Tuning a nanobody against chorismate mutase

The target is a bacterial chorismate mutase: MTEENPLLALRDKISALDEKLLALLAERRGLAVEVGKAKLASHRPVRDIDRERDLLERLMTIGKRHNLDAHYITRLFQLIIEDSVLTSKPCCSSI

The starting nanobody, numbered sequentially along its chain: QVQLQESGGGLVQPGGSLRLSCAASGSTSNVVYYGWYRQDPGKGRELVALIWITGYTGYAGSVKGRFTISRDNAKNTVYLEMSSLKPEDTAVYYCNAREIDDYGRKSDFWGQGTQVTVSS

Co-folded model of the target and the binder:
């Protein structure tokens, strides 16, 4: 990394982080499938509004400690949770 | 701080409809969601529906498909449209606002409650 190209160095770091983010999202999706199988096997309800509320609240709290606002975290994780539900058909909400 | 005022409760026959309103006033900048809870005498409050500041909604299984939560940002008002009402829906309904401040501290604010009675 040189002082002459700080923008390129930052873009490289962002790209490396993006790859790690995608790997973590893929791992999370795999766990969501396993949660769906466990809920089906135990005859648990398809959706639990209390659990979803508690999850999003916890994520917003964690996000605020990292200077990520509640609006950003809510939108991000609602997309992730919706994907988990769709991927886990016909099973219940993964979280 | 947010202040909440419910209205719209009443007596309705089974199969009927009601619309609950929750007017929010004061500071709402830290509100992350609004919710409707209901309570039978001698029991705890049951979460019925949520609407997040993003517009995302969630429902308890017992009311899904019959109740709709919505928000009018211009009026700072949250609604609960209730249809196909059953005697089991009889309860005091409370509006709730959850705030999370810049330090991650959580606060709940409640309205006074409005009675919904489903009976012939």
């Amino acid at each position: 990394m040189t002082e002459e190209n700080p923008l390129l160095a930052l873009r490289d770091k962002i790209s490396a982080l993006d790859e790690k983010l995608l790997a973590l999202l893929a791992e999370r999706r795999g766990l969501a499938v396993e949660v769906g199988k466990a809920k089906l096997a135990s005859h648990r309800p398809v959706r639990d509004i209390d659990r979803e509320r508690d999850l999003l609240e916890r994520l917003m709290t964690i996000g605020k400690r990292h200077n990520l606002d509640a609006h950003y975290i809510t939108r991000l994780f609602q997309l992730i949770i919706e994907d988990s539900v769709l991927t886990s058909k016909p099973c219940c909400s993964s979280i | 701080q947010v202040q909440l005022q419910e209205s719209g409760g009443g007596l309705v026959q089974p199969g009927g409809s009601l619309r609950l309103s929750c007017a929010a006033s004061g500071s709402t900048s830290n509100v992350v969601y609004y919710g409707w809870y209901r309570q039978d005498p001698g029991k705890g409050r049951e979460l019925v529906a949520l609407i997040w500041i993003t517009g995302y909604t969630g429902y308890a299984g017992s009311v899904k498909g019959r109740f709709t939560i919505s928000r009018d940002n211009a009026k700072n008002t949250v609604y609960l449209e209730m249809s196909s009402l059953k005697p089991e829906d009889t309860a005091v309904y409370y509006c709730n606002a959850r705030e999370i401040d810049d330090y991650g501290r959580k606060s709940d604010f409640w309205g006074q409650g409005t009675q919904v009675t489903v009976s012939s």

All structures and outcomes here come from computation, with nothing measured at the bench.

The first candidate makes four changes: Y33R in CDR1, Y56W in CDR2, and R98K and I100M in CDR3. On the target, the old side chains meet Arg53 and Glu57 (Tyr33); Arg47, Gln78 and Glu82 (Tyr56); Glu57 (Arg98); and Met60 (Ile100). It is predicted to bind better and becomes the running best. The new Arg33 forms a salt bridge with Glu57, despite lying near positive Arg53, and Lys98 keeps its predecessor's bridge. Trp56 spreads over Leu56, Gln78 and Ile81 and hydrogen-bonds to Glu82, while Met100 stays on Met60. The broader ring and new charge pair may outweigh several lost polar contacts, though no change is tested alone.

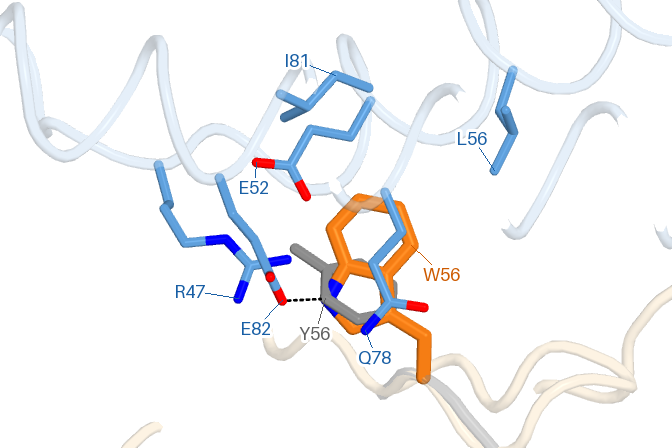
Y56W beside target Arg47, Leu56, Gln78, Ile81 and Glu82, with the old side chain gray, the new one orange and the target's residues blue. These views use one predicted model apiece and draw its polar contacts as dashes; only those that persist from model to model count as bonds in the text.

Next come W52R and D102T. In CDR2, Trp52 lies across the target's Arg53, Leu56, Glu57, Met60 and Thr74, while Asp102 in CDR3 only grazes target Lys64. The result is a large predicted loss, with no reliable binding pose. Arginine probably cannot replace a broad ring on this partly greasy patch, and it would bring positive charge toward Arg53.

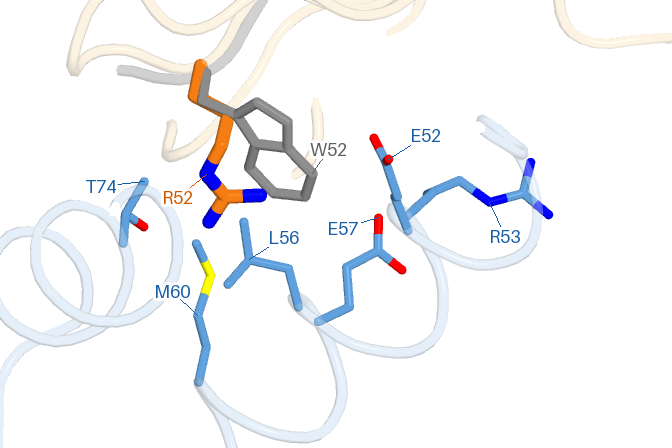
W52R, overlaid on the earlier pose, among target Arg53, Leu56, Glu57, Met60 and Thr74.

Another candidate combines V32S, L50F, T54A and K106V. The nanobody's Val32 rests on the target's Met60, Leu50 on Ile49 and Arg53, and Thr54 on His71, Thr74 and Arg75; Lys106 hydrogen-bonds to Thr61 and the Glu57 backbone. It is predicted to bind far worse, and its placement is too uncertain to read. Shrinking two packed side chains while enlarging another may spoil the fit.

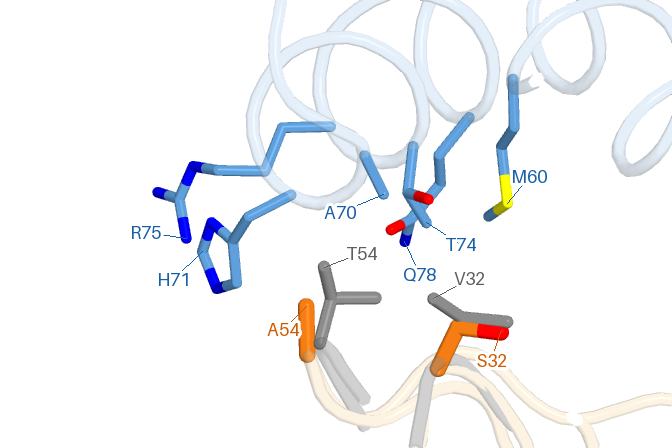
T54A and V32S, overlaid on the earlier pose, near target Met60, His71, Thr74 and Arg75.

Y103D and K106R both fall in CDR3, where Tyr103 brushes target Lys64 and Lys106 makes its two hydrogen bonds. This pair brings a predicted gain and is carried forward. Arg106 keeps both bonds and adds packing and a salt bridge with the target's Glu57, a plausible source of the gain. Asp103 remains at the fringe.

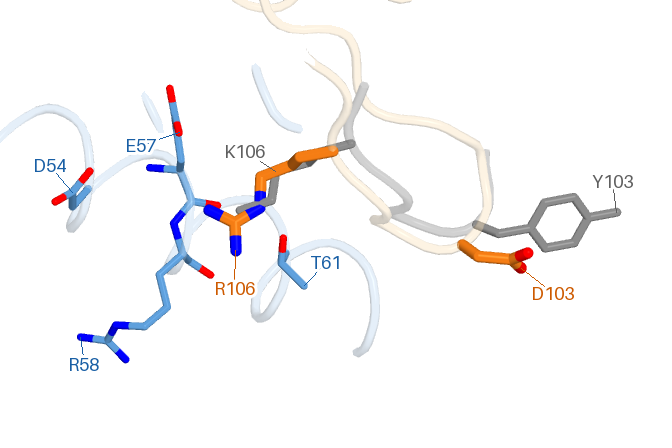
K106R and Y103D, with target Asp54, Glu57, Arg58 and Thr61.

The following candidate carries V32L, R33N, K98V and R106T. The nanobody's Val32 touches target Met60, and the other three residues all form salt bridges with target Glu57. Binding is predicted to be worse. Leu32 still meets Met60, but Asn33 offers Glu57 just a hydrogen bond, Val98 just packing, and Thr106 hardly anything. Removing all three positive partners from this glutamate is the likely cost.

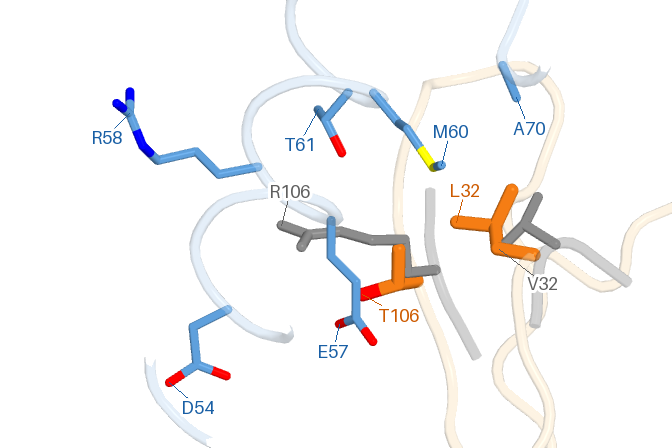
R106T and V32L, with target Glu57, Met60 and Thr61.

Then come I53L, R105E, R106L and D108S. In CDR2, Ile53 sits against target His71. In CDR3, Arg106 engages Glu57 and Thr61, while Arg105 and Asp108 have no lasting contact. The candidate is predicted to bind better and takes over as the running best. Leu53 reaches the target's Ala70 and Thr74 as well as His71, and Glu105 pairs with Arg65. Leu106 merely packs against Glu57, and Ser108 stays clear. The new contacts may compensate for the lost bridge, which seems dispensable while Arg33 and Lys98 remain.

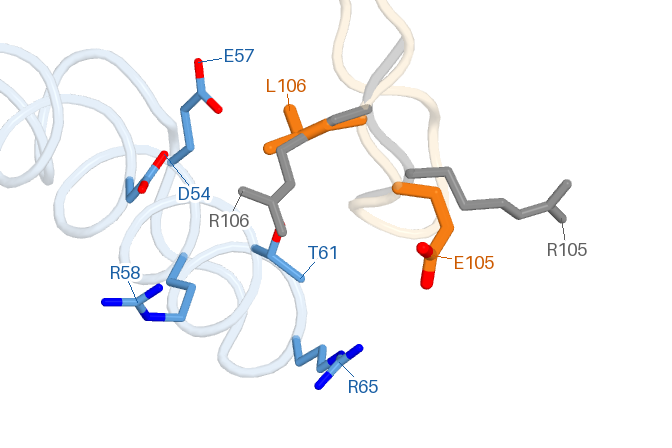
R106L and R105E, with target Glu57, Thr61 and Arg65.

R33L, L53F, W56Y and L106K are tried together. On the target, Arg33 and Leu106 contact Glu57, Leu53 covers Ala70, His71 and Thr74, and Trp56 spans Leu56, Gln78, Ile81 and Glu82. A large predicted loss follows. Leu33 rests on Arg53 with no salt bridge, Phe53 misses Ala70, and Lys106 hydrogen-bonds to Thr61. Tyr56 regains Arg47 but leaves Leu56 and Ile81. Losing both a charge pair and nonpolar packing probably adds up.

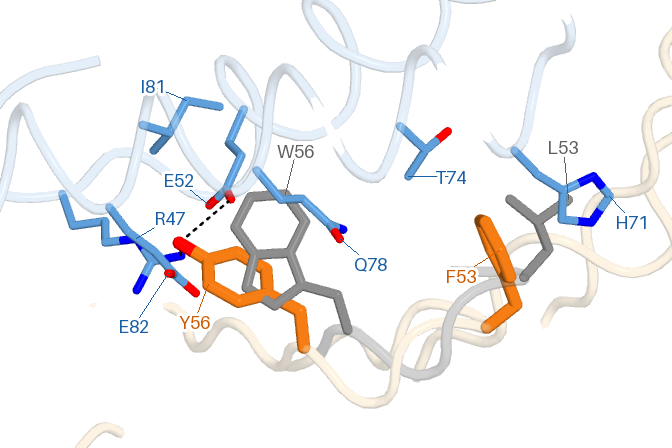
W56Y and L53F, with target Arg47, His71, Thr74, Gln78, Ile81 and Glu82.

K98H and L106P alter two CDR3 residues that lie against the target's Glu57, with Lys98 also bridging to it. This candidate is predicted to bind worse. His98 keeps the packing but not the bridge, Pro106 loses touch, and the nanobody's Met100 leaves Met60 and Lys64. Histidine is mostly neutral, and proline may reshape the loop, so either could be responsible.

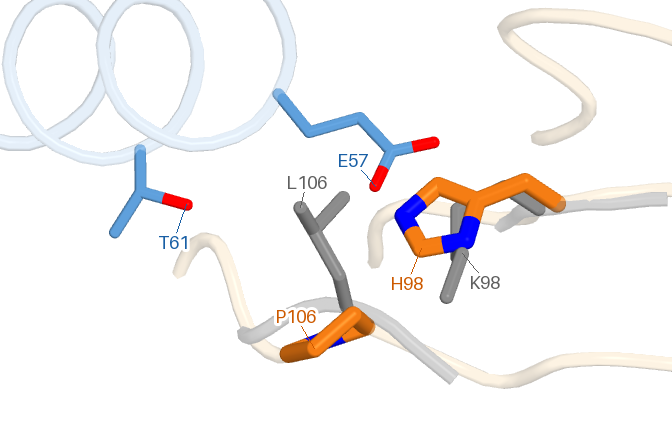
K98H and L106P, with target Glu57 and Thr61.

The next pair is Y59F and L106T. Tyr59 in CDR2 skims target Ile49, and Leu106 leans on Glu57. Here the outcome is a predicted loss. Phe59 skims Ile49 just as before, while Thr106 only grazes Thr61, and the nanobody's Leu53 slips off Ala70 and Thr74. Threonine may be too short to do leucine's job.

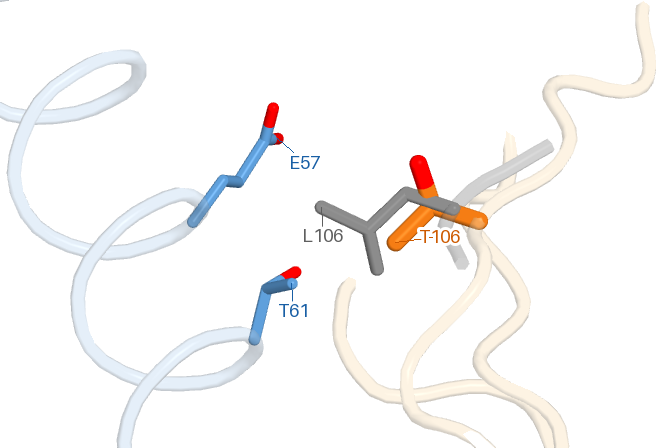
L106T, with target Glu57 and Thr61.

V32F, L50V, L53N and W56H replace nanobody residues that cover, respectively, the target's Met60, the Ile49 and Arg53 pair, the patch around His71, and the patch around Ile81. Predicted binding is far worse, and no dependable pose emerges. Three of the replacements offer less nonpolar surface and one adds bulk, but their effects cannot be separated.

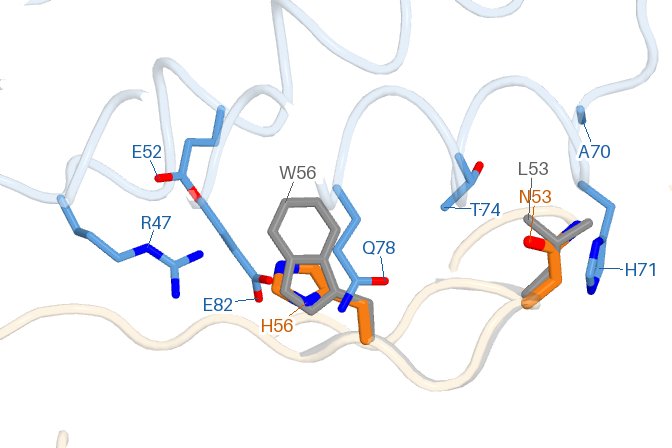
W56H and L53N, overlaid on the earlier pose, near target Ala70, His71, Thr74, Gln78 and Glu82.

With M100L and D103S, attention returns to CDR3, where Met100 lies on the target's Met60 and Lys64, and Asp103 brushes that lysine. Predicted binding is about the same, so the running best stays. Leu100 covers the same residues plus Thr61, Ser103 makes no stable contact, and the nanobody's Gly104 loses a backbone hydrogen bond to Thr61. Position 100 seems to accept another nonpolar side chain of similar size.

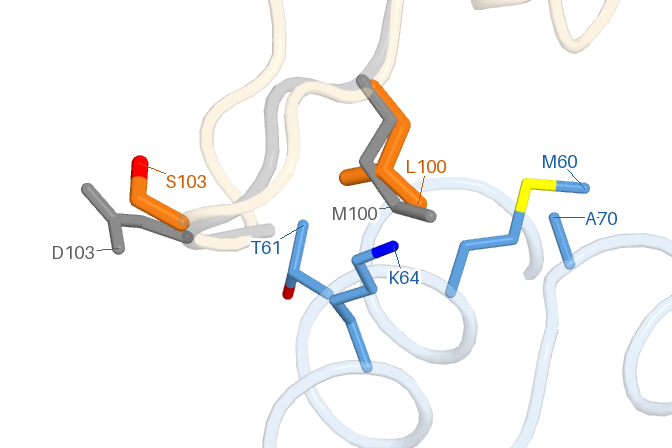
M100L and D103S, with target Met60, Thr61 and Lys64.

Y59F now appears with E105I. The nanobody's Tyr59 is at the edge of target Ile49, and Glu105 pairs with target Arg65. The candidate is predicted to bind worse. Ile105 makes no lasting contact, so the missing salt bridge is the natural explanation. Still, both candidates with Phe59 lose ground, and it may contribute in a way its unchanged contact does not reveal.

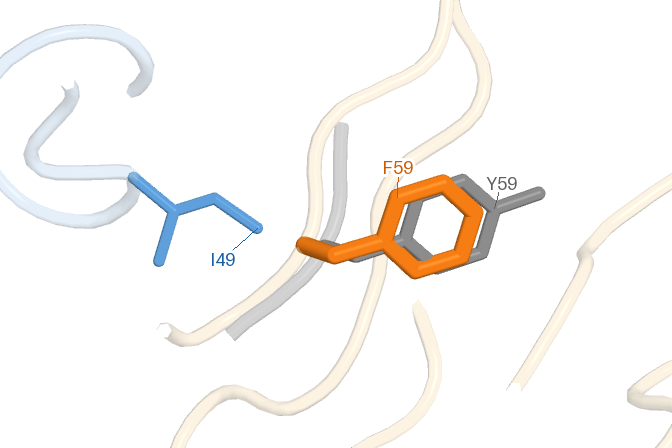
Y59F beside target Ile49.

Another set is L50R, W56F, Y59H and G104S. On the target, Leu50 meets Ile49 and Arg53, Trp56 covers the Ile81 patch, Tyr59 skims Ile49, and the Gly104 backbone bonds to Thr61. The predicted loss is large, with no trustworthy pose. Arginine at 50 would face the like charge of Arg53, and phenylalanine lacks tryptophan's hydrogen-bond donor; both are plausible causes.

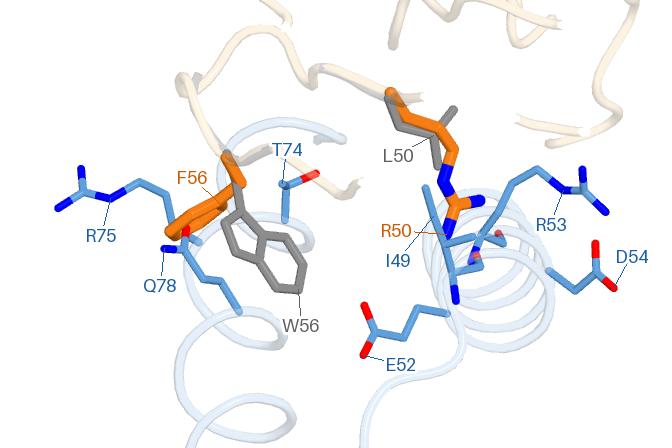
W56F and L50R, overlaid on the earlier pose, near target Ile49, Arg53 and Gln78.

R33N, W56Y, M100I and D103Y follow. The nanobody's Arg33 bridges to target Glu57, Trp56 reaches from Leu56 to Glu82, Met100 sits on Met60 and Lys64, and Asp103 is peripheral. This comes out as a predicted loss. Ile100 keeps its contacts and Tyr103 only brushes Arg65. Asn33, however, is left with a hydrogen bond, and Tyr56 meets Glu52 and Gln78 while giving up Leu56, Ile81 and Glu82. Positions 33 and 56 again look the likelier causes.

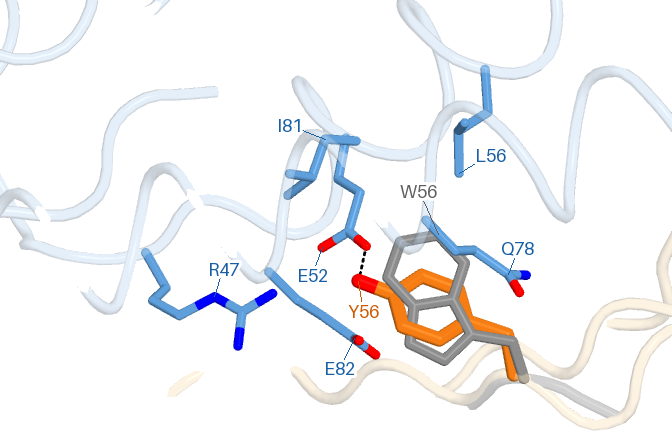
W56Y, with target Glu52, Leu56, Gln78, Ile81 and Glu82.

W52R is next paired with M100E. The nanobody's Trp52 and Met100 flank the target's Met60, with the tryptophan extending to Arg53, Leu56, Glu57 and Thr74. The candidate is predicted to bind far worse and cannot be placed with confidence. Both changes put charge against nonpolar surface. Two large losses with different partner changes point toward W52R.

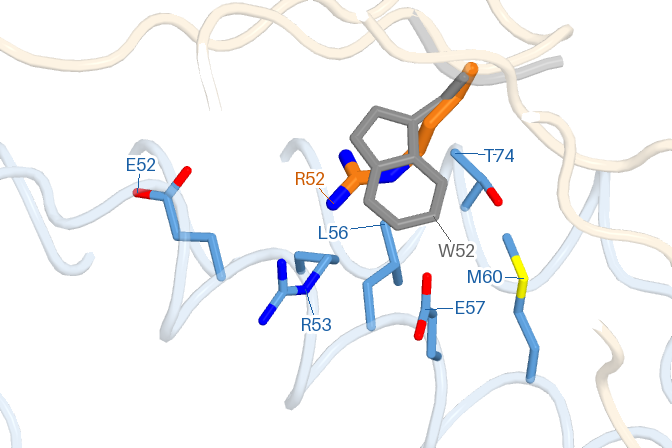
W52R, overlaid on the earlier pose, with target Arg53, Leu56, Glu57, Met60 and Thr74.

A further candidate brings R33G, L53F, W56Y and L106K. The nanobody's Arg33 and Leu106 touch target Glu57, while Leu53 and Trp56 cover the His71 and Ile81 patches. The outcome is a large predicted loss. Gly33 loses contact, Phe53 leaves Thr74, and Tyr56 keeps only Leu56 and Gln78. Lys106 does bridge to Glu57, but that apparently cannot offset the rest.

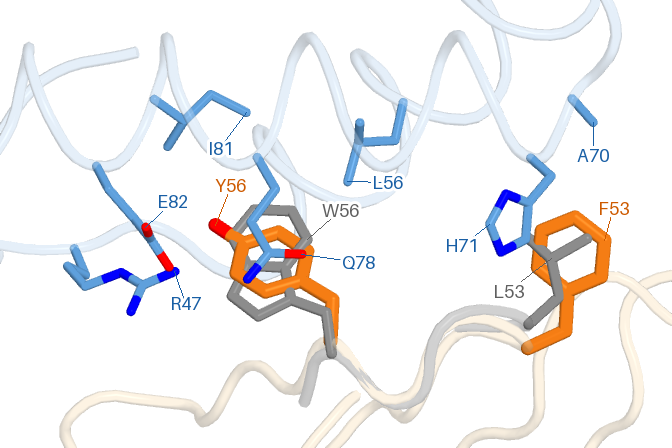
W56Y and L53F, with target Leu56, Ala70, His71, Gln78, Ile81 and Glu82.

Y59D and D102Y change two nanobody residues that only graze the target, at Ile49 and Lys64 respectively. Predicted binding is essentially unchanged, and neither is kept. Both replacements make the same glancing contacts, which suggests that these edge positions can tolerate quite different chemistry.

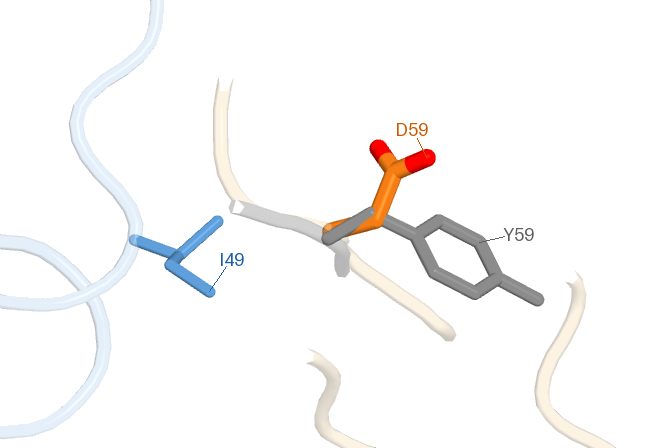
Y59D beside target Ile49.

The best design overall is the sixth candidate, which carries Y33R, I53L, Y56W, R98K, I100M, Y103D, R105E, K106L and D108S. It is predicted to bind far better than the start, with moderate confidence in the modelled interface.

Its sequence: QVQLQESGGGLVQPGGSLRLSCAASGSTSNVVRYGWYRQDPGKGRELVALIWLTGWTGYAGSVKGRFTISRDNAKNTVYLEMSSLKPEDTAVYYCNAKEMDDDGELSSFWGQGTQVTVSS

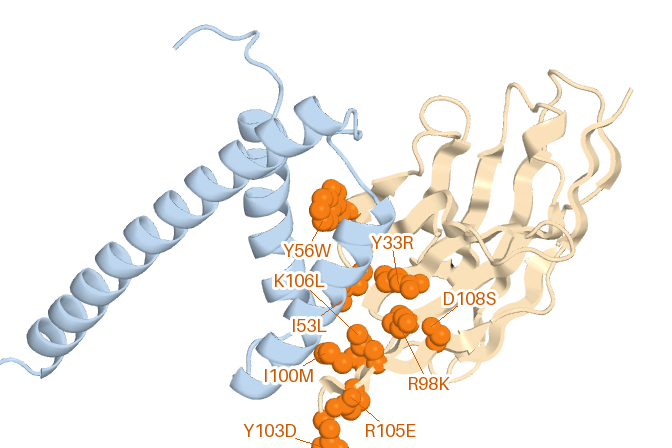
The final complex, with the target pale blue, the nanobody pale orange and the side chains that differ from the start as orange spheres.

The predictions favor a binder that covers this helical face with large nonpolar side chains. That means tryptophan at 52 over the target's Leu56, Met60 and Thr74, and another at 56 reaching Ile81 and Glu82. Leucines suit position 50 against Ile49, 53 against Ala70 and His71, and 106 against Glu57, while methionine or leucine fits at 100 against Met60. They also favor matched charges: Arg33 and Lys98 for the target's Glu57, and Glu105 for its Arg65. Nanobody positions 102 and 103 appear more forgiving.

Because changes always came in groups, each preference is an inference. The predictions argue against putting charge at nanobody positions 50, 52 or 100, using a smaller ring at 56, or removing the positive charges at 33 and 98.